The target is an OmpR-family DNA-binding response regulator from Sphingobacteriaceae, or one domain of it: MKRILVIEDDQDIADIVEYALTEKYMVQTQTDNNLILNSIENFTPDLIMLDNQLGQKNAPEIIKQIKSVDAYKNIPFVLFSGHHDIKRIAIEIDADAYLAKPFSLVDLYSCIDLVLTDCA

The starting binder is a nanobody: QVQLQESGGGTVQPGGSLKLSCSAAPETFSSFYIVGWFRQAPGQEREFVAGIDLDDGDTYYADSVKGRFTISRDNAMNAVYLQMNSVKAEDTAVYYCAAIKKEDYLYGFRGYRYWGQGTQVTVSS

This is the structural model for those sequences.
Amino acid sequence: MKRILVIEDDQDIADIVEYALTEKYMVQTQTDNNLILNSIENFTPDLIMLDNQLGQKNAPEIIKQIKSVDAYKNIPFVLFSGHHDIKRIAIEIDADAYLAKPFSLVDLYSCIDLVLTDCA
Amino acid sequence: QVQLQESGGGTVQPGGSLKLSCSAAPETFSSFYIVGWFRQAPGQEREFVAGIDLDDGDTYYADSVKGRFTISRDNAMNAVYLQMNSVKAEDTAVYYCAAIKKEDYLYGFRGYRYWGQGTQVTVSS
Repeated sequence: MKRILVIEDDQDIADIVEYALTEKYMVQTQTDNNLILNSIENFTPDLIMLDNQLGQKNAPEIIKQIKSVDAYKNIPFVLFSGHHDIKRIAIEIDADAYLAKPFSLVDLYSCIDLVLTDCA
Repeated sequence: QVQLQESGGGTVQPGGSLKLSCSAAPETFSSFYIVGWFRQAPGQEREFVAGIDLDDGDTYYADSVKGRFTISRDNAMNAVYLQMNSVKAEDTAVYYCAAIKKEDYLYGFRGYRYWGQGTQVTVSS
């Protein structure tokens, strides 16, 4: 069973995404930006879902931090973001997929399945 | 099966200029929404350099290259260029062209799915 780490500082959104995904995947959420690397080490995810806005940090900073660790640099990412951010982020960052908020459950599962298949 | 191909790499002295080119086949760049240039130096993570939105022509640059590099598009030649001016030793890297197709953009299902093989740029005296 594939392991999905969801990095999202809004607990309500994190809970909704976790609930939606646990039918098919093992899921862990992380809402504290300071504990992201600890969560990756302990959970060993196959894919990371990352909200673009995480308190004072943004997705490029967090991705840079994760990719600085050789063991983690090949973990695929799905970025989920609000409408205004996704264009700039798509241009500047090499995420494996982007999911614009608001998104349907069908789009969520299709996106994750595509990334896990393409990156396997 | 879109293939991206970079050209124009080589050795250049500090302060000099070099122009990189990216072409696409069999499709033209009209099938793409975003083209970006990335670079990777030995032992470093691949990093964004410059990007262009092919619908509105807006351009985007990493802070480290602003004012020195220019990304542009030539529809007649079906090419995207990276003009590198005032080059520095830290610009030494393999440069990659990458693209996002229009069909992959609109609801965030795919990132850069098309990558070239890379072209080496070496800045040395």

The target site spans a helical stretch from K87 to E92, a loop at D94–D96, a strand at A97–L99 and a second helical stretch from D107 to D118. At the start, binder residues I34, F48, Y60 and Y112 gather around target I91, while binder D53 and R110 form salt bridges with target K87 and D118. Numbering runs sequentially along each chain and follows no antibody scheme. All swaps are in the binder. Their effects are inferred from modelled interfaces, so structures and outcomes alike are computed, not measured.

## Round 1

G111→F, in CDR3, is predicted to improve binding. The glycine offered a backbone hydrogen bond to target D96, whereas phenylalanine lies against target V115, D118 and C119. The loop resettles: binder L106 and F109 reach target L114 and V115, and binder R110 gives up its D118 salt bridge and meets I91. The added nonpolar contact plausibly explains the gain. This variant becomes the running best.

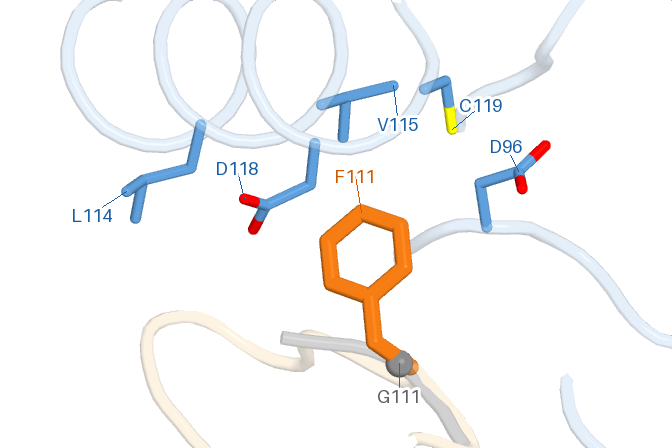
G111→F (old side chain gray, new orange) with target D96, V115, D118 and C119 (blue), the old binder laid onto the new pose. Only one of the repeated predictions is pictured each time, with dashes for its possible hydrogen bonds; the text follows the consensus of the predictions, so the two can differ.

## Round 2

With I34→Y in CDR1, the design is predicted to bind worse. Both side chains rest on target I91, so the contacts do not explain the loss, though the larger ring may fit less comfortably. I34 stays.

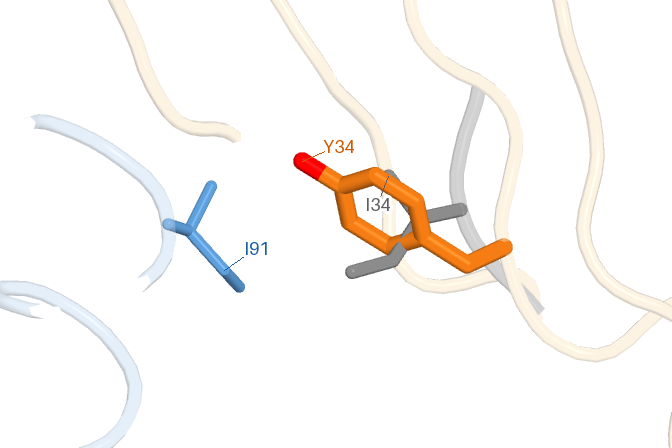
I34→Y beside target I91.

## Round 3

Y105→P/Y107→Q, both in CDR3, leaves predicted binding about the same. Binder Y105 loses its hydrogen bond to target Y98, and Y107 its packing on target D107 and S110; the replacements only graze the surface. Binder L106 gains contact with target S110 and C111, which may compensate. The swaps are not kept.

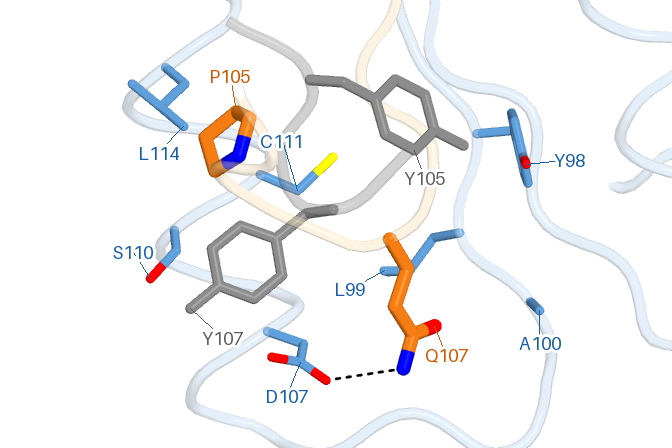
Y105→P/Y107→Q near target Y98, D107, S110 and L114.

## Round 4

Y60→V/Y107→L/G108→A is predicted to impair binding severely. The model finds no reliable pose, so only the old contacts can be read. Binder Y60, in CDR2, covered target R88, I91 and E92, and G108 made a backbone hydrogen bond with target Y98. Valine may be too short at 60, or a methyl group may crowd 108. Y107 also changes, and the effects cannot be separated.

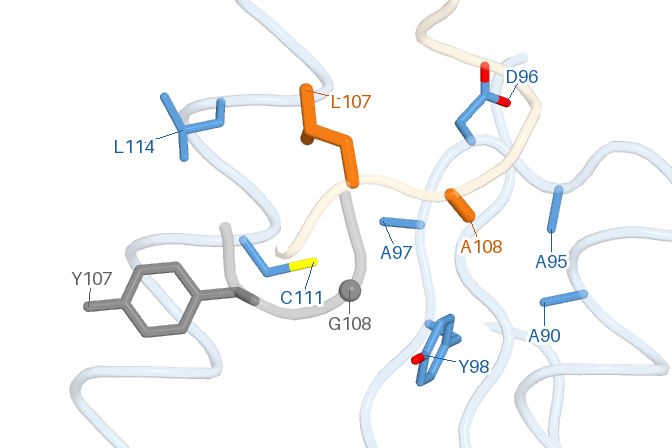
Y107→L and G108→A near target A97, Y98 and L114, with the variant laid onto the earlier pose.

## Round 5

F109→N makes essentially no difference to predicted binding. The binder's phenylalanine contacted target A97, L114 and V115, while asparagine retains only L114. Despite these hydrophobic neighbours, a large nonpolar side chain seems dispensable here. The running best keeps F109.

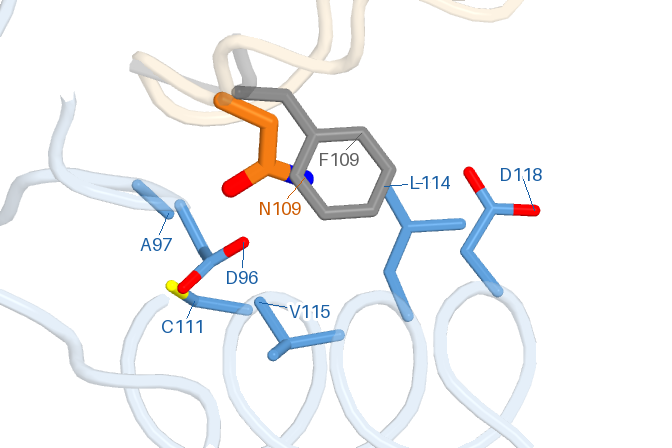
F109→N near target A97, L114 and V115.

## Round 6

Y33→N/Y60→R gives a far poorer predicted binder. It cannot be placed on the target with confidence. Binder Y33, in CDR1, had a hydrogen bond to target K87 that the shorter asparagine may not reach. Arginine at 60 would replace a flat ring with a positive charge near target K87 and R88. Either swap could be responsible, and both are dropped.

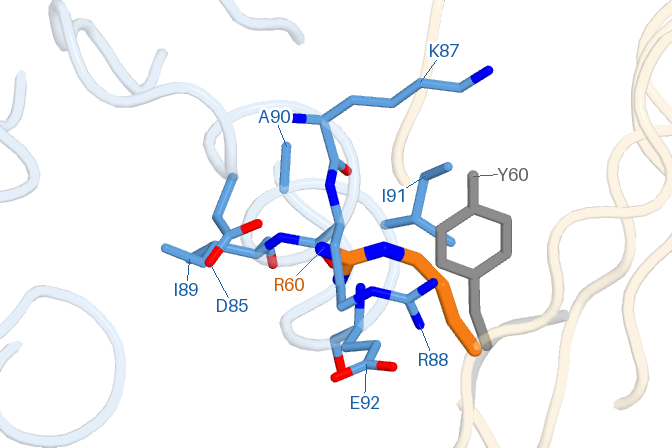
Y60→R near target K87, R88, I91 and E92, with the variant superposed on the earlier pose.

## Round 7

For Y105→S/Y107→R/Y112→K, the predicted effect is strongly negative. No dependable complex emerges. CDR3 loses the tyrosines that met target Y98, D107 and S110, along with one that only brushed D94. Since round 3 tolerated replacing binder Y105 and Y107, the cause may be these particular substitutes, the added positive charge or the loss of Y112.

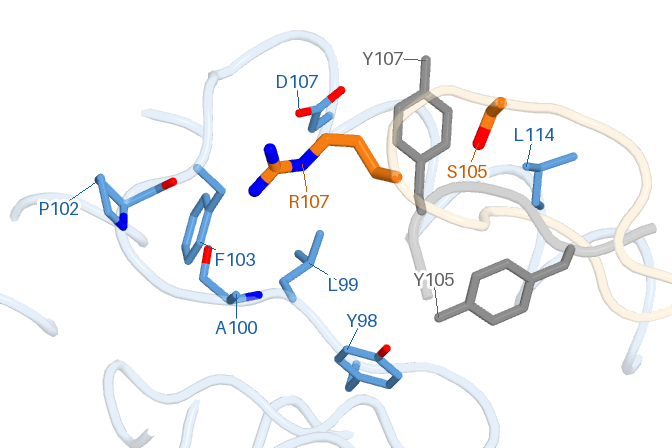
Y105→S and Y107→R near target Y98, D107 and L114, shown on the earlier design's pose.

## Round 8

Y60→L/Y112→L is predicted to weaken binding greatly. The binding geometry is again uncertain. Leucine is hydrophobic but lacks the broad face that binder Y60 laid across target R88, I91 and E92. Binder Y112 had little contact to lose, which points toward position 60, although Y112 could also support the shape of CDR3.

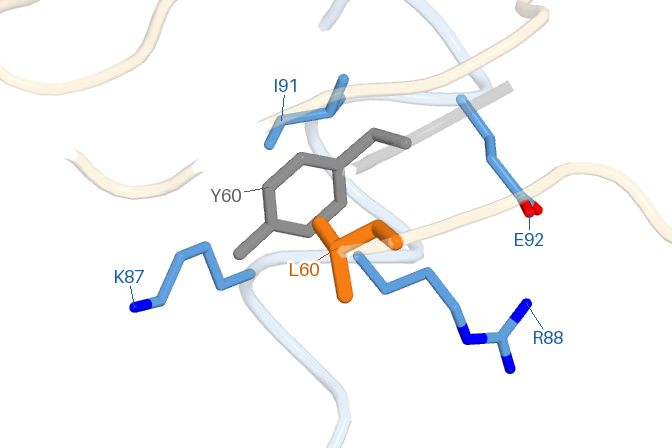
Y60→L beside target K87, R88, I91 and E92.

## Round 9

L106→K/Y107→R/R110→W is predicted to bind much worse. The model settles on no convincing arrangement. Binder R110 had lain against target A90 and I91, with hydrogen bonds to the backbone of A90, A95 and D96 and a salt bridge to D94. Tryptophan may be too bulky for that space. Alternatively, the new charges may disrupt the packing that binder L106 and Y107 made on the second helical stretch.

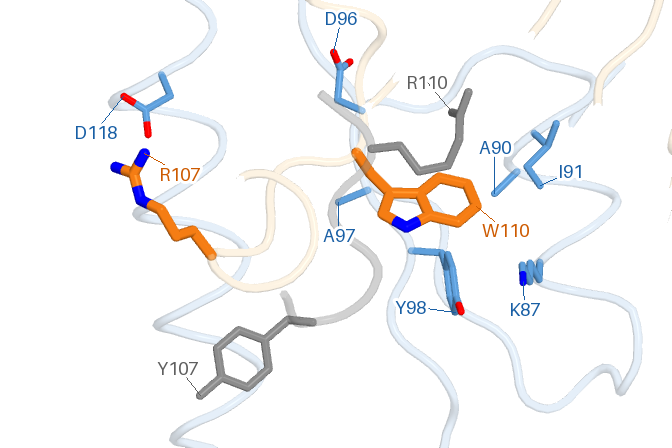
Y107→R and R110→W with target A90, I91, D96 and Y98.

## Round 10

F109→L/R110→L is predicted to strengthen binding substantially. Binder L109 keeps contact with target L114 and V115. L110 sheds the arginine's salt bridge and side-chain hydrogen bonds, but preserves the backbone bond to target D96 and nestles against A90, I91 and Y98. Binder L106 leaves target L114.

Burying a charge costs favorable interactions with water, so leucine may suit this largely nonpolar recess better than arginine. Round 5 found position 109 tolerant, making 110 the likelier source of the gain, though it is not tested alone. Both swaps enter the running best.

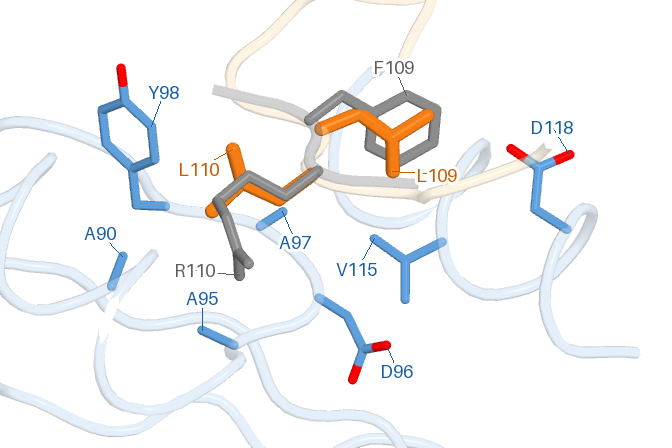
F109→L/R110→L with target A90, D96, Y98 and V115.

## Round 11

T59→Y/Y60→N/Y112→K has a large negative predicted effect. No trustworthy pose remains. Binder T59 made a backbone hydrogen bond to target R88, which a bulky replacement might disturb, and Y112 only skimmed target I91 and D94. Every variant so far lacking a ring at binder position 60 has fared badly, but always in the company of other swaps.

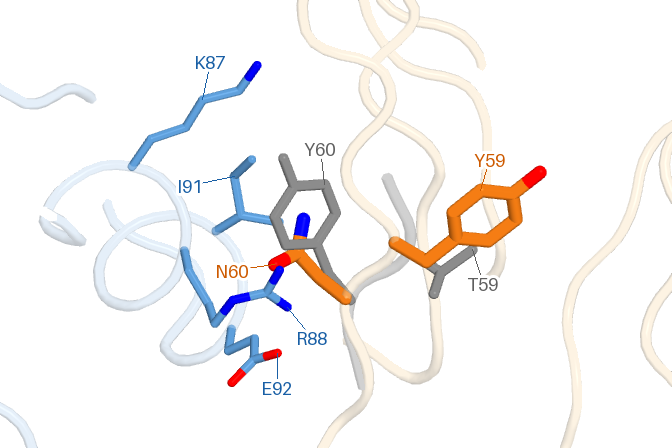
T59→Y and Y60→N near target R88, I91 and E92, overlaid on the earlier pose.

## Round 12

F32→L/D58→V/L109→N yields a better predicted binder. Binder position 32, in CDR1, has no persistent target contact before or after. V58, in CDR2, comes just within reach of target R88, where aspartate had no stable contact. N109 keeps target L114 but lets go of V115, and binder Y107 also parts from L114. These contacts do not account for the gain, and no single swap can be credited. All three are carried forward.

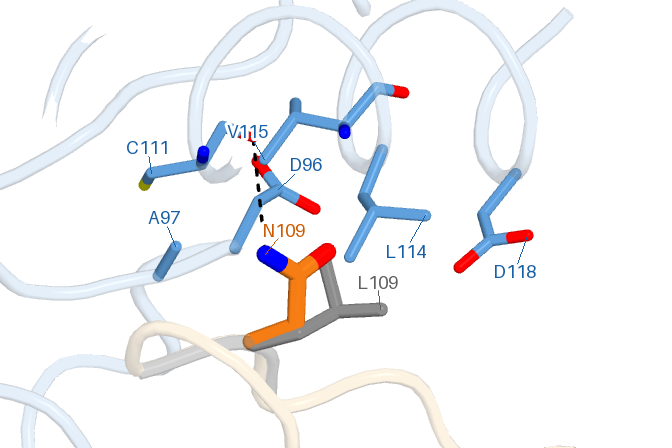
L109→N near target L114 and V115.

## Round 13

N109→F/L110→K is predicted to impair binding sharply. Binder F109 actually broadens its contact to target L114, V115 and D118. K110 keeps the backbone bond to target D96 and still meets A90, I91 and Y98, but loses A97, while binder Y107 leaves target C111. Phenylalanine and asparagine were interchangeable at 109 in round 5, so the likelier cause is a charge placed in the nonpolar recess. The running best is unchanged.

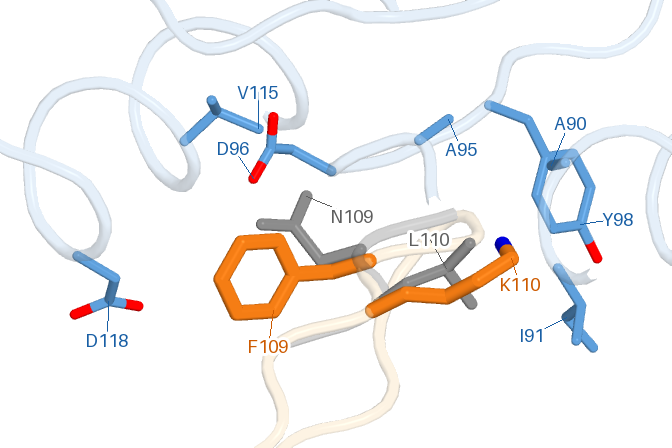
N109→F/L110→K with target A90, I91, Y98 and V115.

## Round 14

With N109→L/L110→K/F111→L, predicted binding is far worse. This time binder K110 leaves target A90, I91, A97 and Y98 for the acidic loop, forming salt bridges with D94 and D96. Binder L109 moves to target V115, and L111 stays on D118. Binder Y107 regains target L114, but I34 loses I91, G108 loses its backbone bond to Y98, and R113 loses its salt bridge to D118. The new ion pairs apparently cannot make up for a vacated recess and a loosened interface.

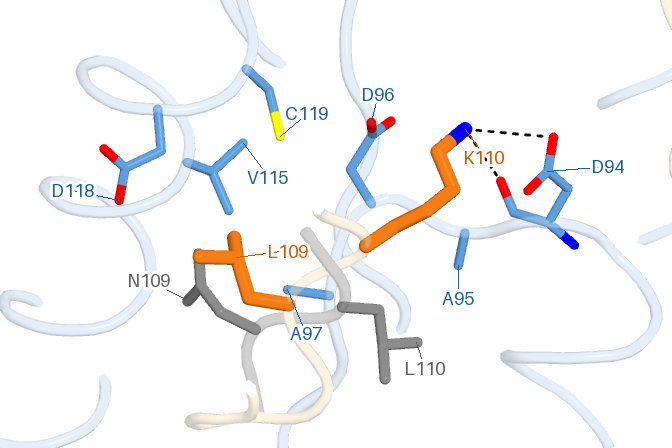
N109→L and L110→K with target D94, D96 and V115.

## Round 15

Y60→F/Y107→S/Y112→W is predicted to weaken binding. Binder F60 preserves the contacts with target R88, I91 and E92. S107 keeps target S110 and C111 but loses D107, W112 only brushes D94, and binder F111 gains L114. The setback is milder than with nonaromatic residues at 60, consistent with the ring mattering there. Which swap causes it is unresolved, and none is retained.

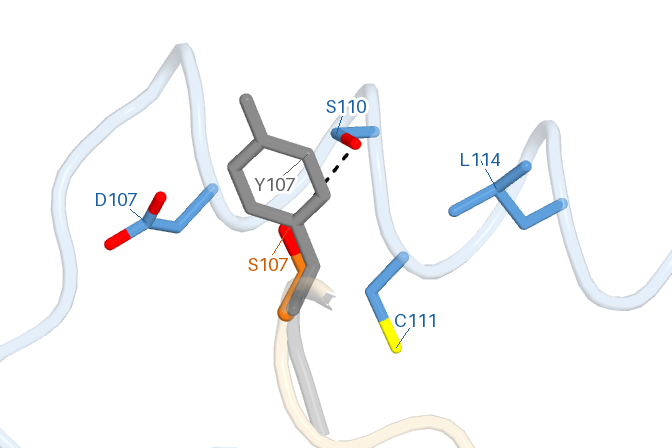
Y107→S near target D107, S110 and C111.

## Round 16

Y105→F/L110→A is predicted to bind far worse. Binder F105 still lies against target Y98 but lacks the hydroxyl for a hydrogen bond. A110 retains only the backbone bond to target D96, losing leucine's contacts with A90, I91, A97 and Y98. Because round 3 tolerated losing the Y105 bond, the unfilled recess is the more probable cause.

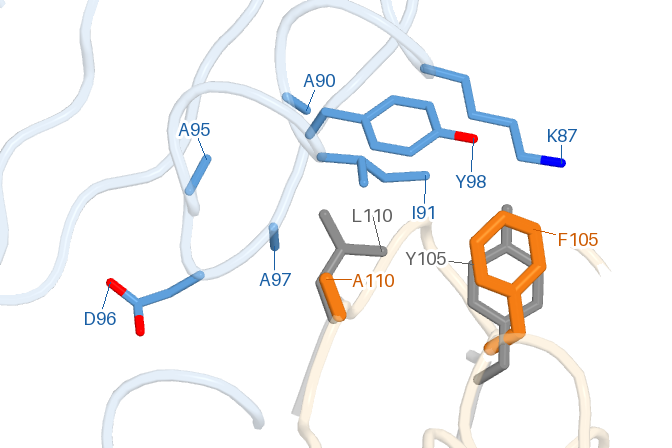
Y105→F/L110→A with target A90, I91, A97 and Y98.

## The final design and what the target favors

The best design overall is that of round 12, which differs from the start by F32→L/D58→V/F109→N/R110→L/G111→F. It is predicted to bind far better than the start, with a confidently modelled interface.

Its sequence is: QVQLQESGGGTVQPGGSLKLSCSAAPETFSSLYIVGWFRQAPGQEREFVAGIDLDDGVTYYADSVKGRFTISRDNAMNAVYLQMNSVKAEDTAVYYCAAIKKEDYLYGNLFYRYWGQGTQVTVSS

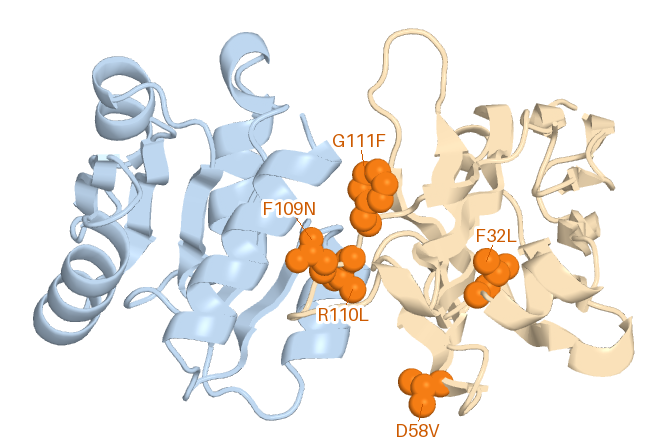
The final complex, with the target pale blue, the binder pale orange and side chains that differ from the start as orange spheres.

The predictions favor a medium-sized hydrophobic side chain at binder position 110, filling the recess between target A90, I91, A97 and Y98. Around it, the backbones of binder L110 and G108 hydrogen bond to target D96 and Y98. Phenylalanine is preferred to glycine at binder 111, beside target D118, whereas 109 accepts a small polar residue. On the first helical stretch, the predictions favor an aromatic ring at binder 60 across target R88, I91 and E92, and isoleucine over tyrosine at 34, with framework F48 also covering target I91. Salt bridges from binder E45, D53, K66 and R113 to target K73, K87, E92 and D118 complete the interface, though they are not tested directly.

The predictions argue against charged or very small residues at binder 110, nonaromatic residues at 60, and trading nonpolar packing for salt bridges to the acidic loop. These preferences rest mostly on combined swaps, so the assignments to individual positions remain inferences.